Mutating an antibody Fv against a BON domain-containing protein

The target is a BON domain-containing protein from the Terrabacteria group, possibly a single domain of it.

Target sequence: MYEIRLQGQLDQRWRDWFEGFTLAIESDGTTTLTGPVTDQAALHGLLRRIGDLGVTLISLNELHKEHKK

Starting Fv, numbered sequentially along each of VH and VL: VH: EVKLEESGGGLVQPGGSMKLSCVASGFTSDNYIYNWVRQSPEKGLEWVAEIYIFGEIKVTYYAESVKGRFTISSDKSKRSVYLQMNNLRAEDTGIYFCSLKFSMFLYWGQGTLVTVSS VL: QAVVTQESALTTSPGETVTLTCRSSTGDVADLLGVNWVQEKPDHLFTGLIGGFGKRIPGVPARFSGSLIGDKAALTITGAQTDDEAIYFCALREGDDKVFGGGTKLTVL

Predicted structure:
């Protein structure tokens, strides 16, 4: 499981681009994506998609069964 | 002000090697993307390589025409991106640009000429 | 091998609306993810215009907009100006590659 924080608010129409991820728009104007990543190729594809959107990645964290930090 | 400066171009023989550098100044971000793009009269603009930098994570991609011959790398402390070019061919001739993308900003350098000729 | 096709040249006049198109040889442009537009002015001066999903890069004049028109990506200049005379390239994501079009030379007379 990975948690990804992005600068800015993603349009709700783009939820389908992050299939399998829970999208939360935070009150500070950031977006949090939470979801599974099966392997490194999937992670790299996700990061490339984020980069192609032109948004800033604030953080990328792997969650290890302790998902309330 | 963000500025990109490429260097390292010049004349090289087929089969030779060359390393290009791009120094970026005037930005503060832990998340950014460098690209190398080349321009030639025969092929126009051609993407060469990307490096995505996400904090401690680096992800690289290459155009099929340069895979195995070119290596993109970065040095965070020097705010630099490099393109190591090996086994150069005449078709690699062109003006090589670095570009930088962060926070929806997209900057291009002025280019450095690479000529591969015997 | 994917080929990205743009009009080779277009002519417009100050105040007119002009649309540049960008299509892929491998299929329809289904969305604007990974679609970029850049402007080239003399002495290889490149400026980014449109990033992902048709978003105008900050500082780019509002007369530039990116969209889908049918099966193609499009760049529209609403109210062209004489300093918009330039070469405009689109870039599309094709698998693991970025592929640039051949560029459209826009003349403003």
């Amino acid at each position: 499981m990975y948690e990804i924080r992005l600068q800015g608010q993603l349009d709700q129409r783009w939820r389908d681009w992050f299939e399998g991820f829970t999208l939360a728009i935070e009150s500070d104007g950031t977006t949090t994506l939470t979801g599974p990543v099966t392997d490194q190729a999937a992670l790299h594809g996700l990061l490339r998609r984020i980069g192609d959107l032109g948004v800033t990645l604030i953080s990328l964290n792997e969650l290890h069964k302790e998902h309330k930090k | 002000e963000v500025k990109l400066e490429e260097s390292g171009g010049g004349l090289v023989q087929p089969g030779g090697s060359m390393k290009l550098s791009c120094v970026a100044s005037g930005f503060t971000s832990d998340n950014y993307i460098y690209n190398w793009v080349r321009q030639s009269p025969e092929k126009g603009l051609e993407w060469v390589a990307e490096i995505y930098i996400f904090g401690e994570i680096k992800v690289t991609y290459y155009a099929e025409s340069v895979k195995g011959r070119f290596t993109i790398s970065s040095d965070k402390s020097k705010r630099s991106v490099y393109l190591q070019m090996n086994n150069l061919r005449a078709e690699d001739t062109g003006i090589y640009f670095c570009s930088l993308k962060f926070s929806m900003f997209l900057y291009w350098g002025q280019g450095t000429l690479v000529t591969v000729s015997s | 091998q994917a080929v990205v096709t743009q009009e080779s040249a277009l002519t417009t006049s100050p105040g007119e609306t002009v649309t540049l198109t960008c299509r892929s040889s491998t299929g329809d442009v289904a969305d604007l993810l990974g679609v970029n537009w850049v402007q080239e002015k003399p002495d290889h001066l490149f400026t980014g215009l449109i990033g992902g999903f048709g978003k105008r890069i900050p500082g780019v004049p509002a007369r530039f907009s990116g969209s889908l028109i049918g099966d193609k990506a499009a760049l529209t200049i609403t109210g062209a100006q004489t300093d918009d005379e330039a070469i405009y390239f689109c870039a599309l994501r094709e698998g693991d590659d970025k592929v640039f079009g051949g560029g459209t030379k826009l003349t403003v007379l």

All structures and outcomes here are a structural model's predictions, plausible but never checked by measurement.

1. Note on VH Tyr52→Trp + VH Lys101→Thr + VL Gly52→Ala: predicted binding went down relative to the baseline, the best design so far and here the starting Fv. The mutations enlarged an aromatic ring in CDR-H2, removed a positive charge from CDR-H3 and added a methyl group in CDR-L2. Neither design had a reliable placement on the target, so contacts could not explain the loss, and the variant was dropped.

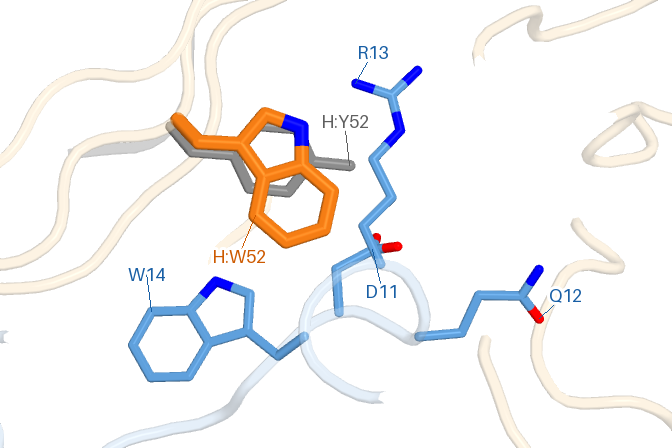
VH Tyr52→Trp near target Arg13 and Trp14, with the old binder laid onto the new pose, the old side chain gray, the new one orange and target residues blue. Dashes in these pictures mark polar contacts in a single prediction; the description keeps to bonds found in a majority of the models.

2. If VH Tyr52→Phe + VL Asp31→Ser was introduced, the Fv was predicted to bind about equally well. The CDR-H2 ring lost its hydroxyl, and CDR-L1 traded a negative charge for a small polar group. The binding geometry stayed uncertain, and neither mutation was kept.

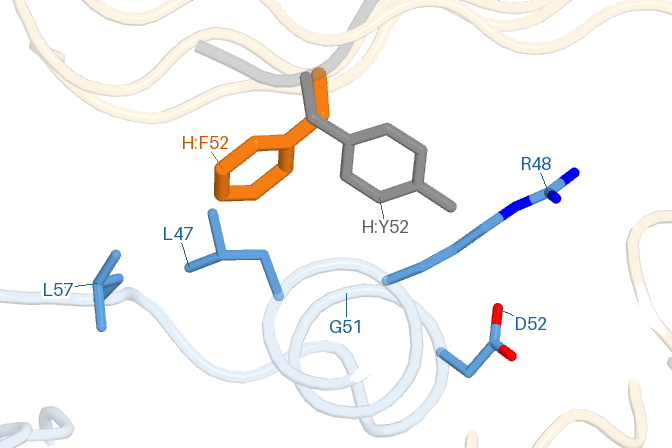
VH Tyr52→Phe with target Leu47, Arg48 and Asp52.

3. It seemed that VL Leu33→Ile + VL Gly52→Glu was inconsequential for predicted binding. Isoleucine moved a hydrophobic branch closer to the CDR-L1 backbone, while glutamate gave CDR-L2 a charge where there had been no side chain. No dependable interface emerged, and the baseline stood.

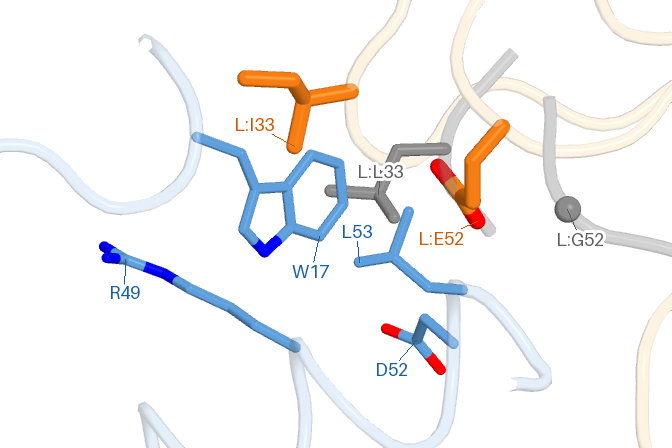
VL Leu33→Ile + VL Gly52→Glu with target Trp17, Arg49, Asp52 and Leu53.

4. When VH Met104→Ala + VL Asp31→Glu was applied, modelled binding persisted essentially unchanged. A long, flexible CDR-H3 side chain shrank to a methyl group, and the CDR-L1 acid grew by one carbon. The Fv still had no settled position, and the pair was discarded.

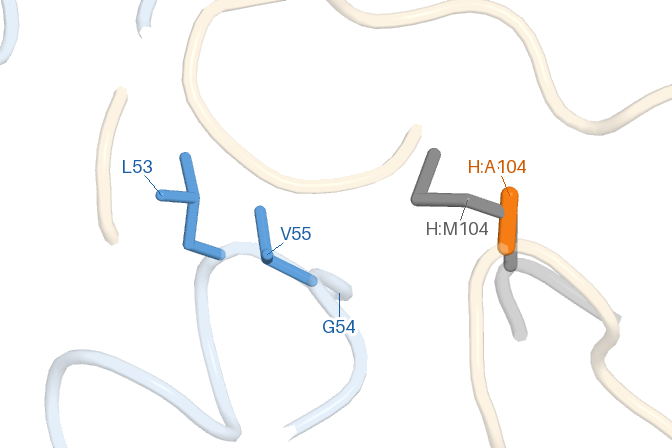
VH Met104→Ala with target Leu53, Gly54 and Val55.

5. With VH Glu50→Tyr + VL Leu33→Phe + VL Phe53→Trp in place, the target was predicted to be engaged worse than by the baseline. Each mutation installed a larger, aromatic side chain, and the first also removed a CDR-H2 charge. Rings can bury much surface but need room to do so. Without a trustworthy pose, crowding was only one possible cause, and the variant was rejected.

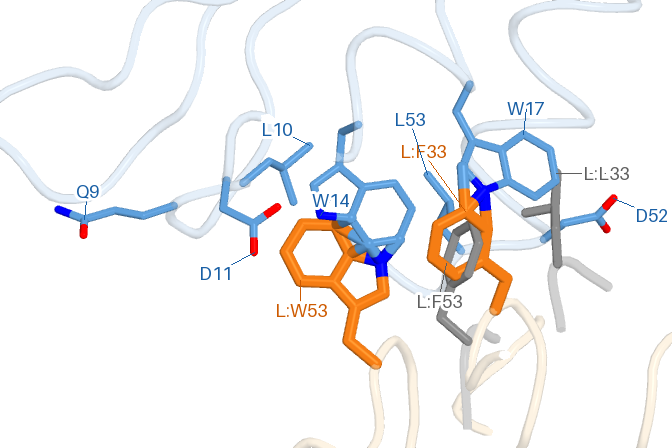
VL Leu33→Phe + VL Phe53→Trp with target Trp14, Trp17 and Leu53.

6. Note on VH Asn31→Met + VH Tyr52→Trp + VH Phe54→Tyr: computed binding fell. CDR-H1 exchanged an amide for a hydrophobic chain, while CDR-H2 gained a larger ring and a hydroxyl. This variant shared VH Trp52 with variant 1, which cast suspicion on that residue, but it was never tested alone and the pose remained unresolved. Nothing was carried forward.

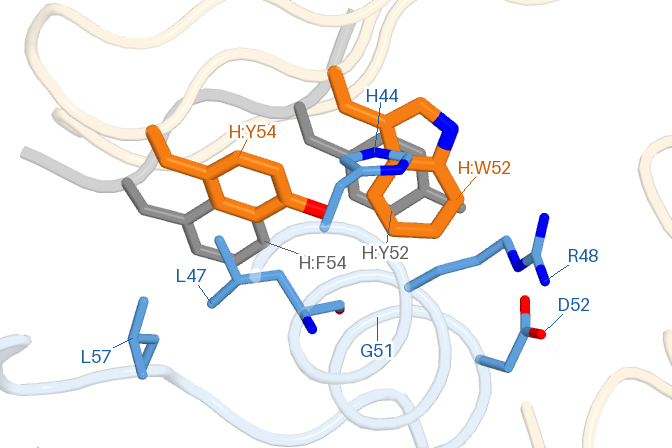
VH Tyr52→Trp + VH Phe54→Tyr with target Leu47, Arg48 and Leu57.

7. If VL Asp31→Leu + VL Phe53→Ser + VL Asp96→Trp was introduced, the Fv was expected to bind worse. Acids in CDR-L1 and CDR-L3 became hydrophobic, and CDR-L2 lost an aromatic ring. No reliable contacts showed which change mattered, and the baseline was retained.

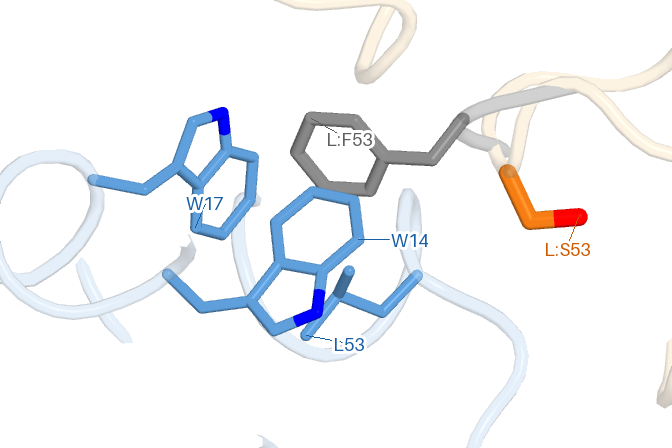
VL Phe53→Ser with target Trp14, Trp17 and Leu53.

8. It seemed that VL Leu33→His + VL Gly34→Ala + VL Phe53→Met made little difference to modelled binding. CDR-L1 gained a polar ring and lost some backbone freedom, while CDR-L2 swapped a rigid hydrophobic group for a flexible one. With the Fv still poorly localized, this said little about how those side chains would fit a formed interface. The set was not adopted.

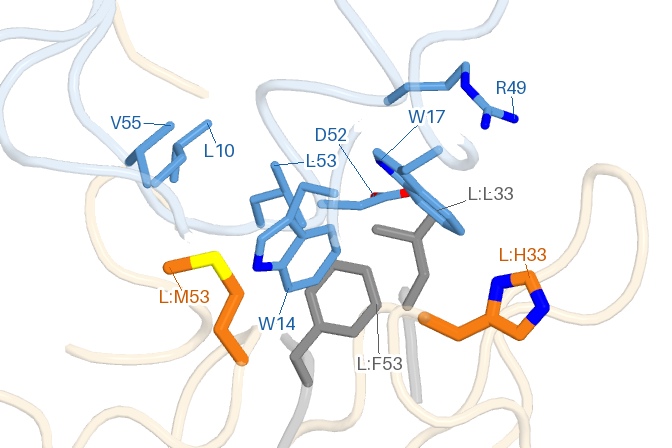
VL Phe53→Met + VL Leu33→His with target Trp17, Asp52 and Leu53.

9. When VH Phe54→Met + VH Ile57→Tyr + VH Val59→Thr was applied, the predicted interaction weakened. All three lay in CDR-H2, where they removed one ring, added another and made a small branched residue polar. The model again gave no firm arrangement to interpret, and the variant was set aside.

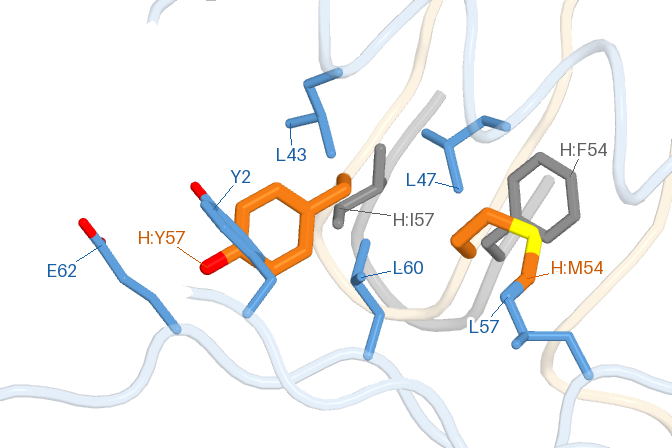
VH Phe54→Met + VH Ile57→Tyr with target Leu47, Leu57 and Leu60.

10. With VH Ile57→Tyr + VH Val59→Ile in place, the target was predicted to be engaged about as well as by the baseline. VH Tyr57 recurred here, with VH Phe54 intact and VH position 59 still hydrophobic. The previous loss may therefore have come from the methionine or threonine, although the docking was too uncertain to confirm this. The starting Fv remained the baseline.

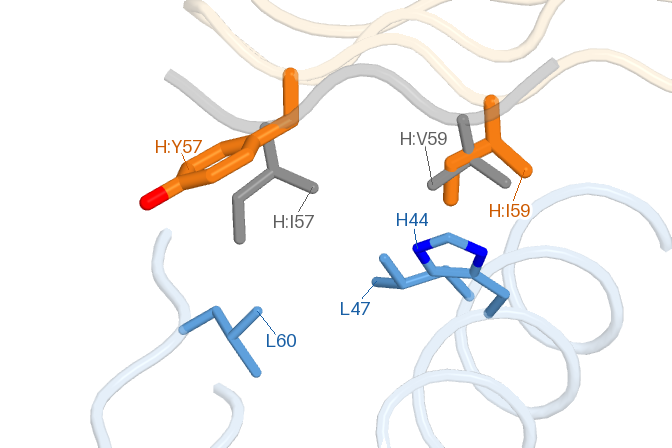
VH Val59→Ile + VH Ile57→Tyr with target His44, Leu47 and Leu60.

11. Note on VL Gly34→Asn + VL Phe53→His + VL Arg93→Tyr: expected binding declined. CDR-L1 gained an amide in place of glycine, the CDR-L2 ring became polar and CDR-L3 lost a positive charge. There were no dependable contacts to account for the decline, and all three were dropped.

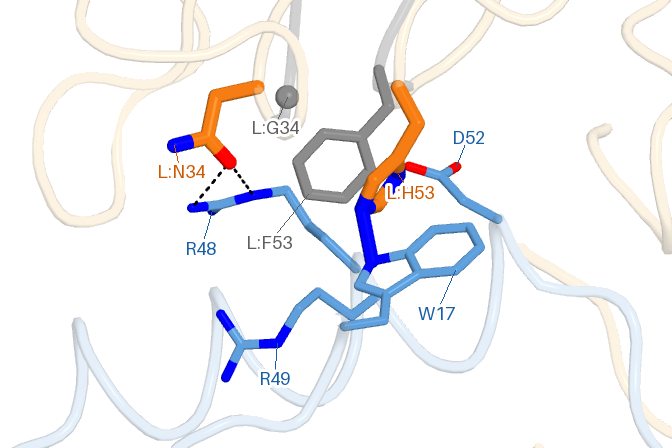
VL Phe53→His + VL Gly34→Asn with target Trp17, Arg49 and Asp52, the old binder laid onto the new pose.

12. If VH Asp30→Ser + VH Ser103→Gly + VH Met104→Ala was introduced, the Fv was predicted to bind better, and it now took up a defined pose. VH Gly103 in CDR-H3 formed a backbone-to-backbone hydrogen bond with Gly51 in the target helix. VH Ser30 in CDR-H1 and VH Ala104 made no persistent contact. Trimming CDR-H3 plausibly let its main chain approach the helix where the target also lacked a side chain. The alanine had brought no gain in variant 4, but no mutation was isolated, so the credit went to the set. It became the baseline.

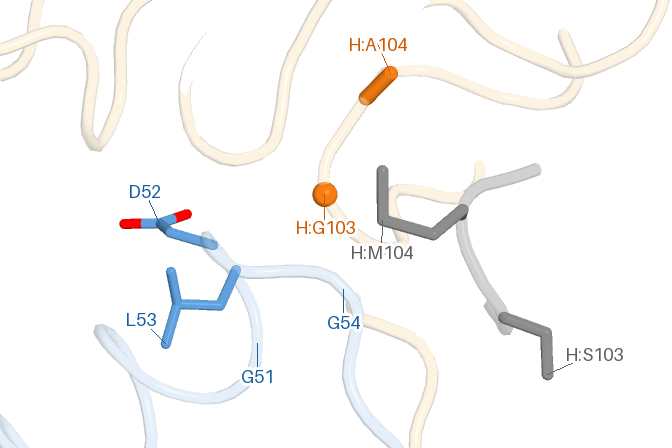
VH Ser103→Gly + VH Met104→Ala with target Gly51 to Gly54, the old binder laid onto the new pose.

13. It seemed that VH Asn31→Leu + VH Phe54→Tyr + VH Gly55→Lys was strongly favorable to predicted binding. VH Asn31 had rested against target Thr56 and Leu57 and hydrogen-bonded to the Leu57 backbone. Leucine instead packed against target Ile50 and Leu57, while VH Ser30 took over bonding to that backbone. VH Phe54 had touched target Leu57 and Ser59, whereas tyrosine lay against target Leu47, Leu57 and Leu60 and hydrogen-bonded to the backbone of Leu60, in a strand. VH Lys55 only grazed target Asn61, where glycine had made no lasting contact. Elsewhere, VH Tyr52 gained packing with target Arg48 and a hydrogen bond to target Asp52, while VH Ile33 left target Gly51. The likely benefit was fuller coverage of a hydrophobic patch, with polar groups satisfying the exposed backbone beside it. Yet VH Tyr54 had also been in the weaker variant 6, so context mattered. All three entered the baseline.

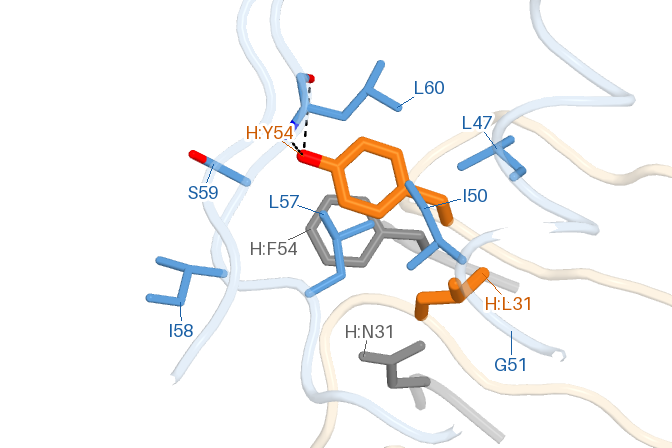
VH Phe54→Tyr + VH Asn31→Leu with target Leu47, Ile50, Leu57 and Leu60.

14. When VH Tyr52→Leu + VL Leu33→His + VL Asp97→Ala was applied, computed binding held about steady. VH Leu52 preserved the packing against target Leu47 and Arg48 but could not keep the hydrogen bond to target Asp52. VL Leu33 had contacted target Trp17, Asp52 and Leu53, while histidine touched only Trp17, adding a hydrogen bond to it. VL Asp31 lost its own packing against that tryptophan, and VL Ala97 in CDR-L3 gave up a marginal contact with target Arg48. Gains and losses may have cancelled, and the baseline was unchanged.

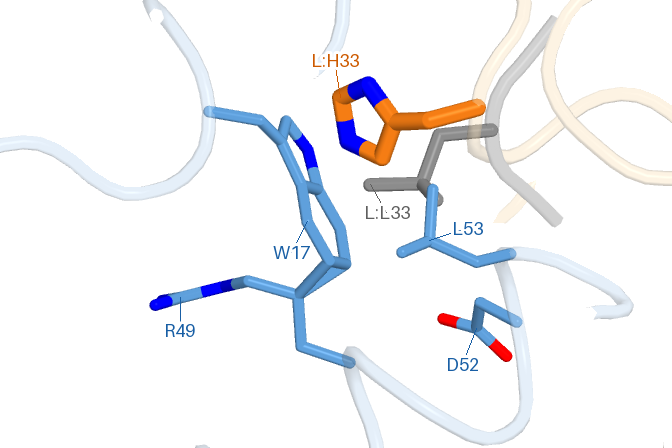
VL Leu33→His with target Trp17, Arg49, Asp52 and Leu53.

15. With VL Asp28→Ala + VL Gly34→Ala in place, the target was predicted to be engaged as well as by the baseline. In CDR-L1, position 28 made no regular contact and position 34 only brushed target Asp52, both before and after. The shifts were in VH, where Ile33 reached target Gly51, Phe102 reached target Gly54 and Lys101 formed a salt bridge with target Asp52. In exchange, VH Leu31 left target Ile50, VH Ile57 left target Leu47 and VH Tyr52 lost its hydrogen bond. This looked like a rearrangement without net benefit, and it was not kept.

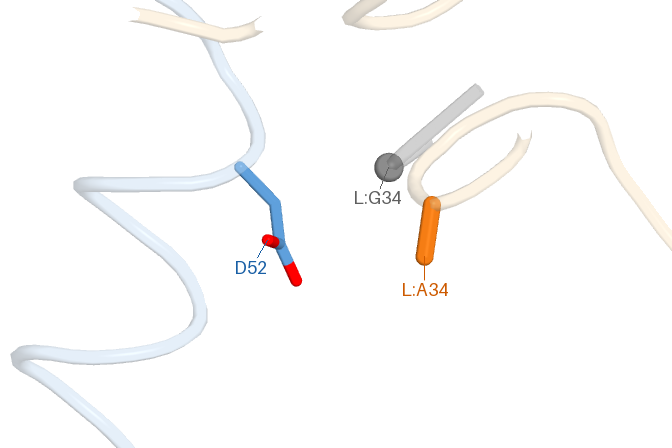
VL Gly34→Ala with target Asp52.

16. Note on VH Tyr52→Asp + VH Tyr54→Ile: predicted binding dropped sharply, and the defined pose was lost. VH Tyr52 had packed against target Leu47 and Arg48, and aspartate probably put a charge beside that leucine and near the acidic target Asp52. Isoleucine lacked both the reach of VH Tyr54 across the target's leucines and its hydroxyl for the Leu60 backbone. Either change could have been responsible, and both were rejected.

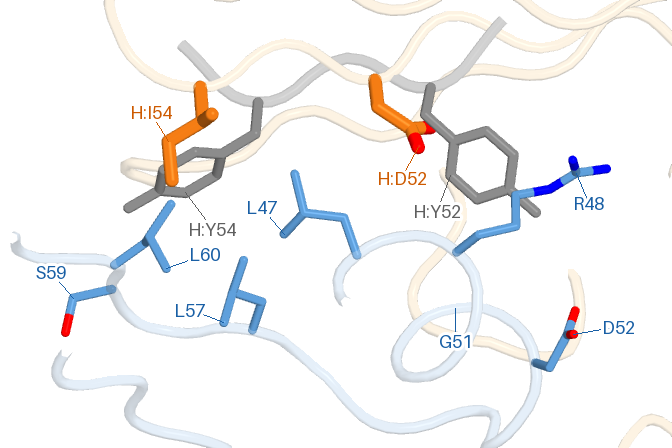
VH Tyr54→Ile + VH Tyr52→Asp with target Leu47, Asp52, Leu57 and Leu60.

17. If VH Tyr52→Leu + VL Phe53→Met was introduced, the Fv was expected to bind better. VH Leu52 again kept the packing against target Leu47 and Arg48 without the hydrogen bond to Asp52. VL Phe53 had packed against target Arg13, Trp17 and Leu53, with a backbone hydrogen bond to Arg13. Methionine retained Trp17 and Leu53 but exchanged Arg13 for Asp11. VL Leu33 additionally reached target Arg49, while VH Ala104 lost a backbone hydrogen bond that it made with target Gly54 in the baseline. Flexible aliphatic side chains may have let the surfaces settle together, although the contacts did not clearly explain the gain. Each mutation had appeared in a neutral variant (14 and 8), so neither could be credited alone. Both were kept.

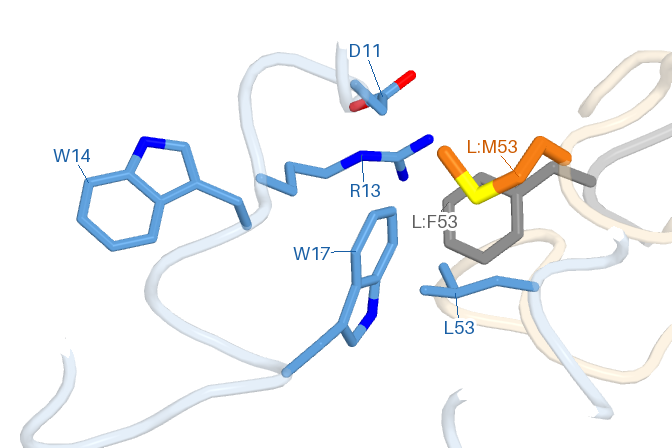
VL Phe53→Met with target Asp11, Arg13, Trp17 and Leu53.

Variant 17 was the best overall, with far better predicted binding than the start and a confidently modelled interface. It combined the mutations of variants 12, 13 and 17.

Final sequence: VH: EVKLEESGGGLVQPGGSMKLSCVASGFTSSLYIYNWVRQSPEKGLEWVAEILIYKEIKVTYYAESVKGRFTISSDKSKRSVYLQMNNLRAEDTGIYFCSLKFGAFLYWGQGTLVTVSS VL: QAVVTQESALTTSPGETVTLTCRSSTGDVADLLGVNWVQEKPDHLFTGLIGGMGKRIPGVPARFSGSLIGDKAALTITGAQTDDEAIYFCALREGDDKVFGGGTKLTVL

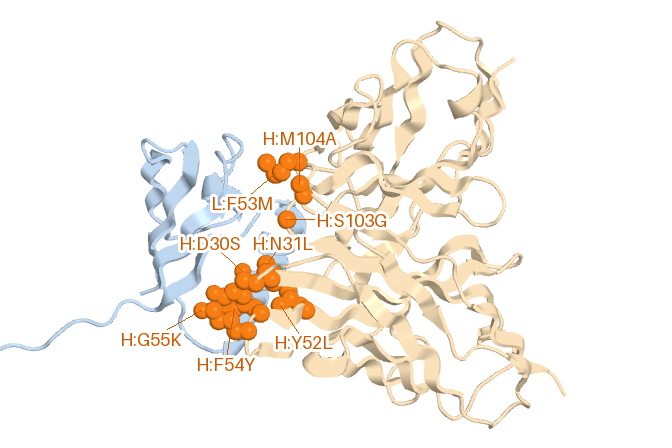
The final complex, with the target pale blue, the binder pale orange and side chains that differ from the start as orange spheres.

For this target, the predictions favored hydrophobic cover over two patches, with charged partners between them. Target Leu47, Ile50, Leu57 and Leu60 were covered by VH Leu31, Leu52, Tyr54 and Ile57, with VH Val59 against nearby target His44. The hydroxyl-bearing VH Ser30 and Tyr54 bonded to exposed target backbone. The other patch, target Trp17 and Leu53, suited aliphatic VL Leu33 and Met53, while VL Asp31 hydrogen-bonded to the tryptophan.

In the middle, target Arg48 paired with the acids VH Glu50 and VL Asp96 and packed against VH Tyr61. Target Asp52 paired with the bases VH Lys101 and VL Arg93, although the latter also sat close to the like-charged Arg48, and bonded through its backbone to VL Gly34. Small residues at VH 103 and 104 accompanied the appearance of a defined pose.

The predictions favored preserving these charges, since every variant that replaced one of the four binder residues fared worse, though always alongside other mutations and before a pose was defined. With the same caution about combined mutations, they argued against tryptophan at VH 52, and most strongly against pairing an acid there with the loss of the ring at VH 54.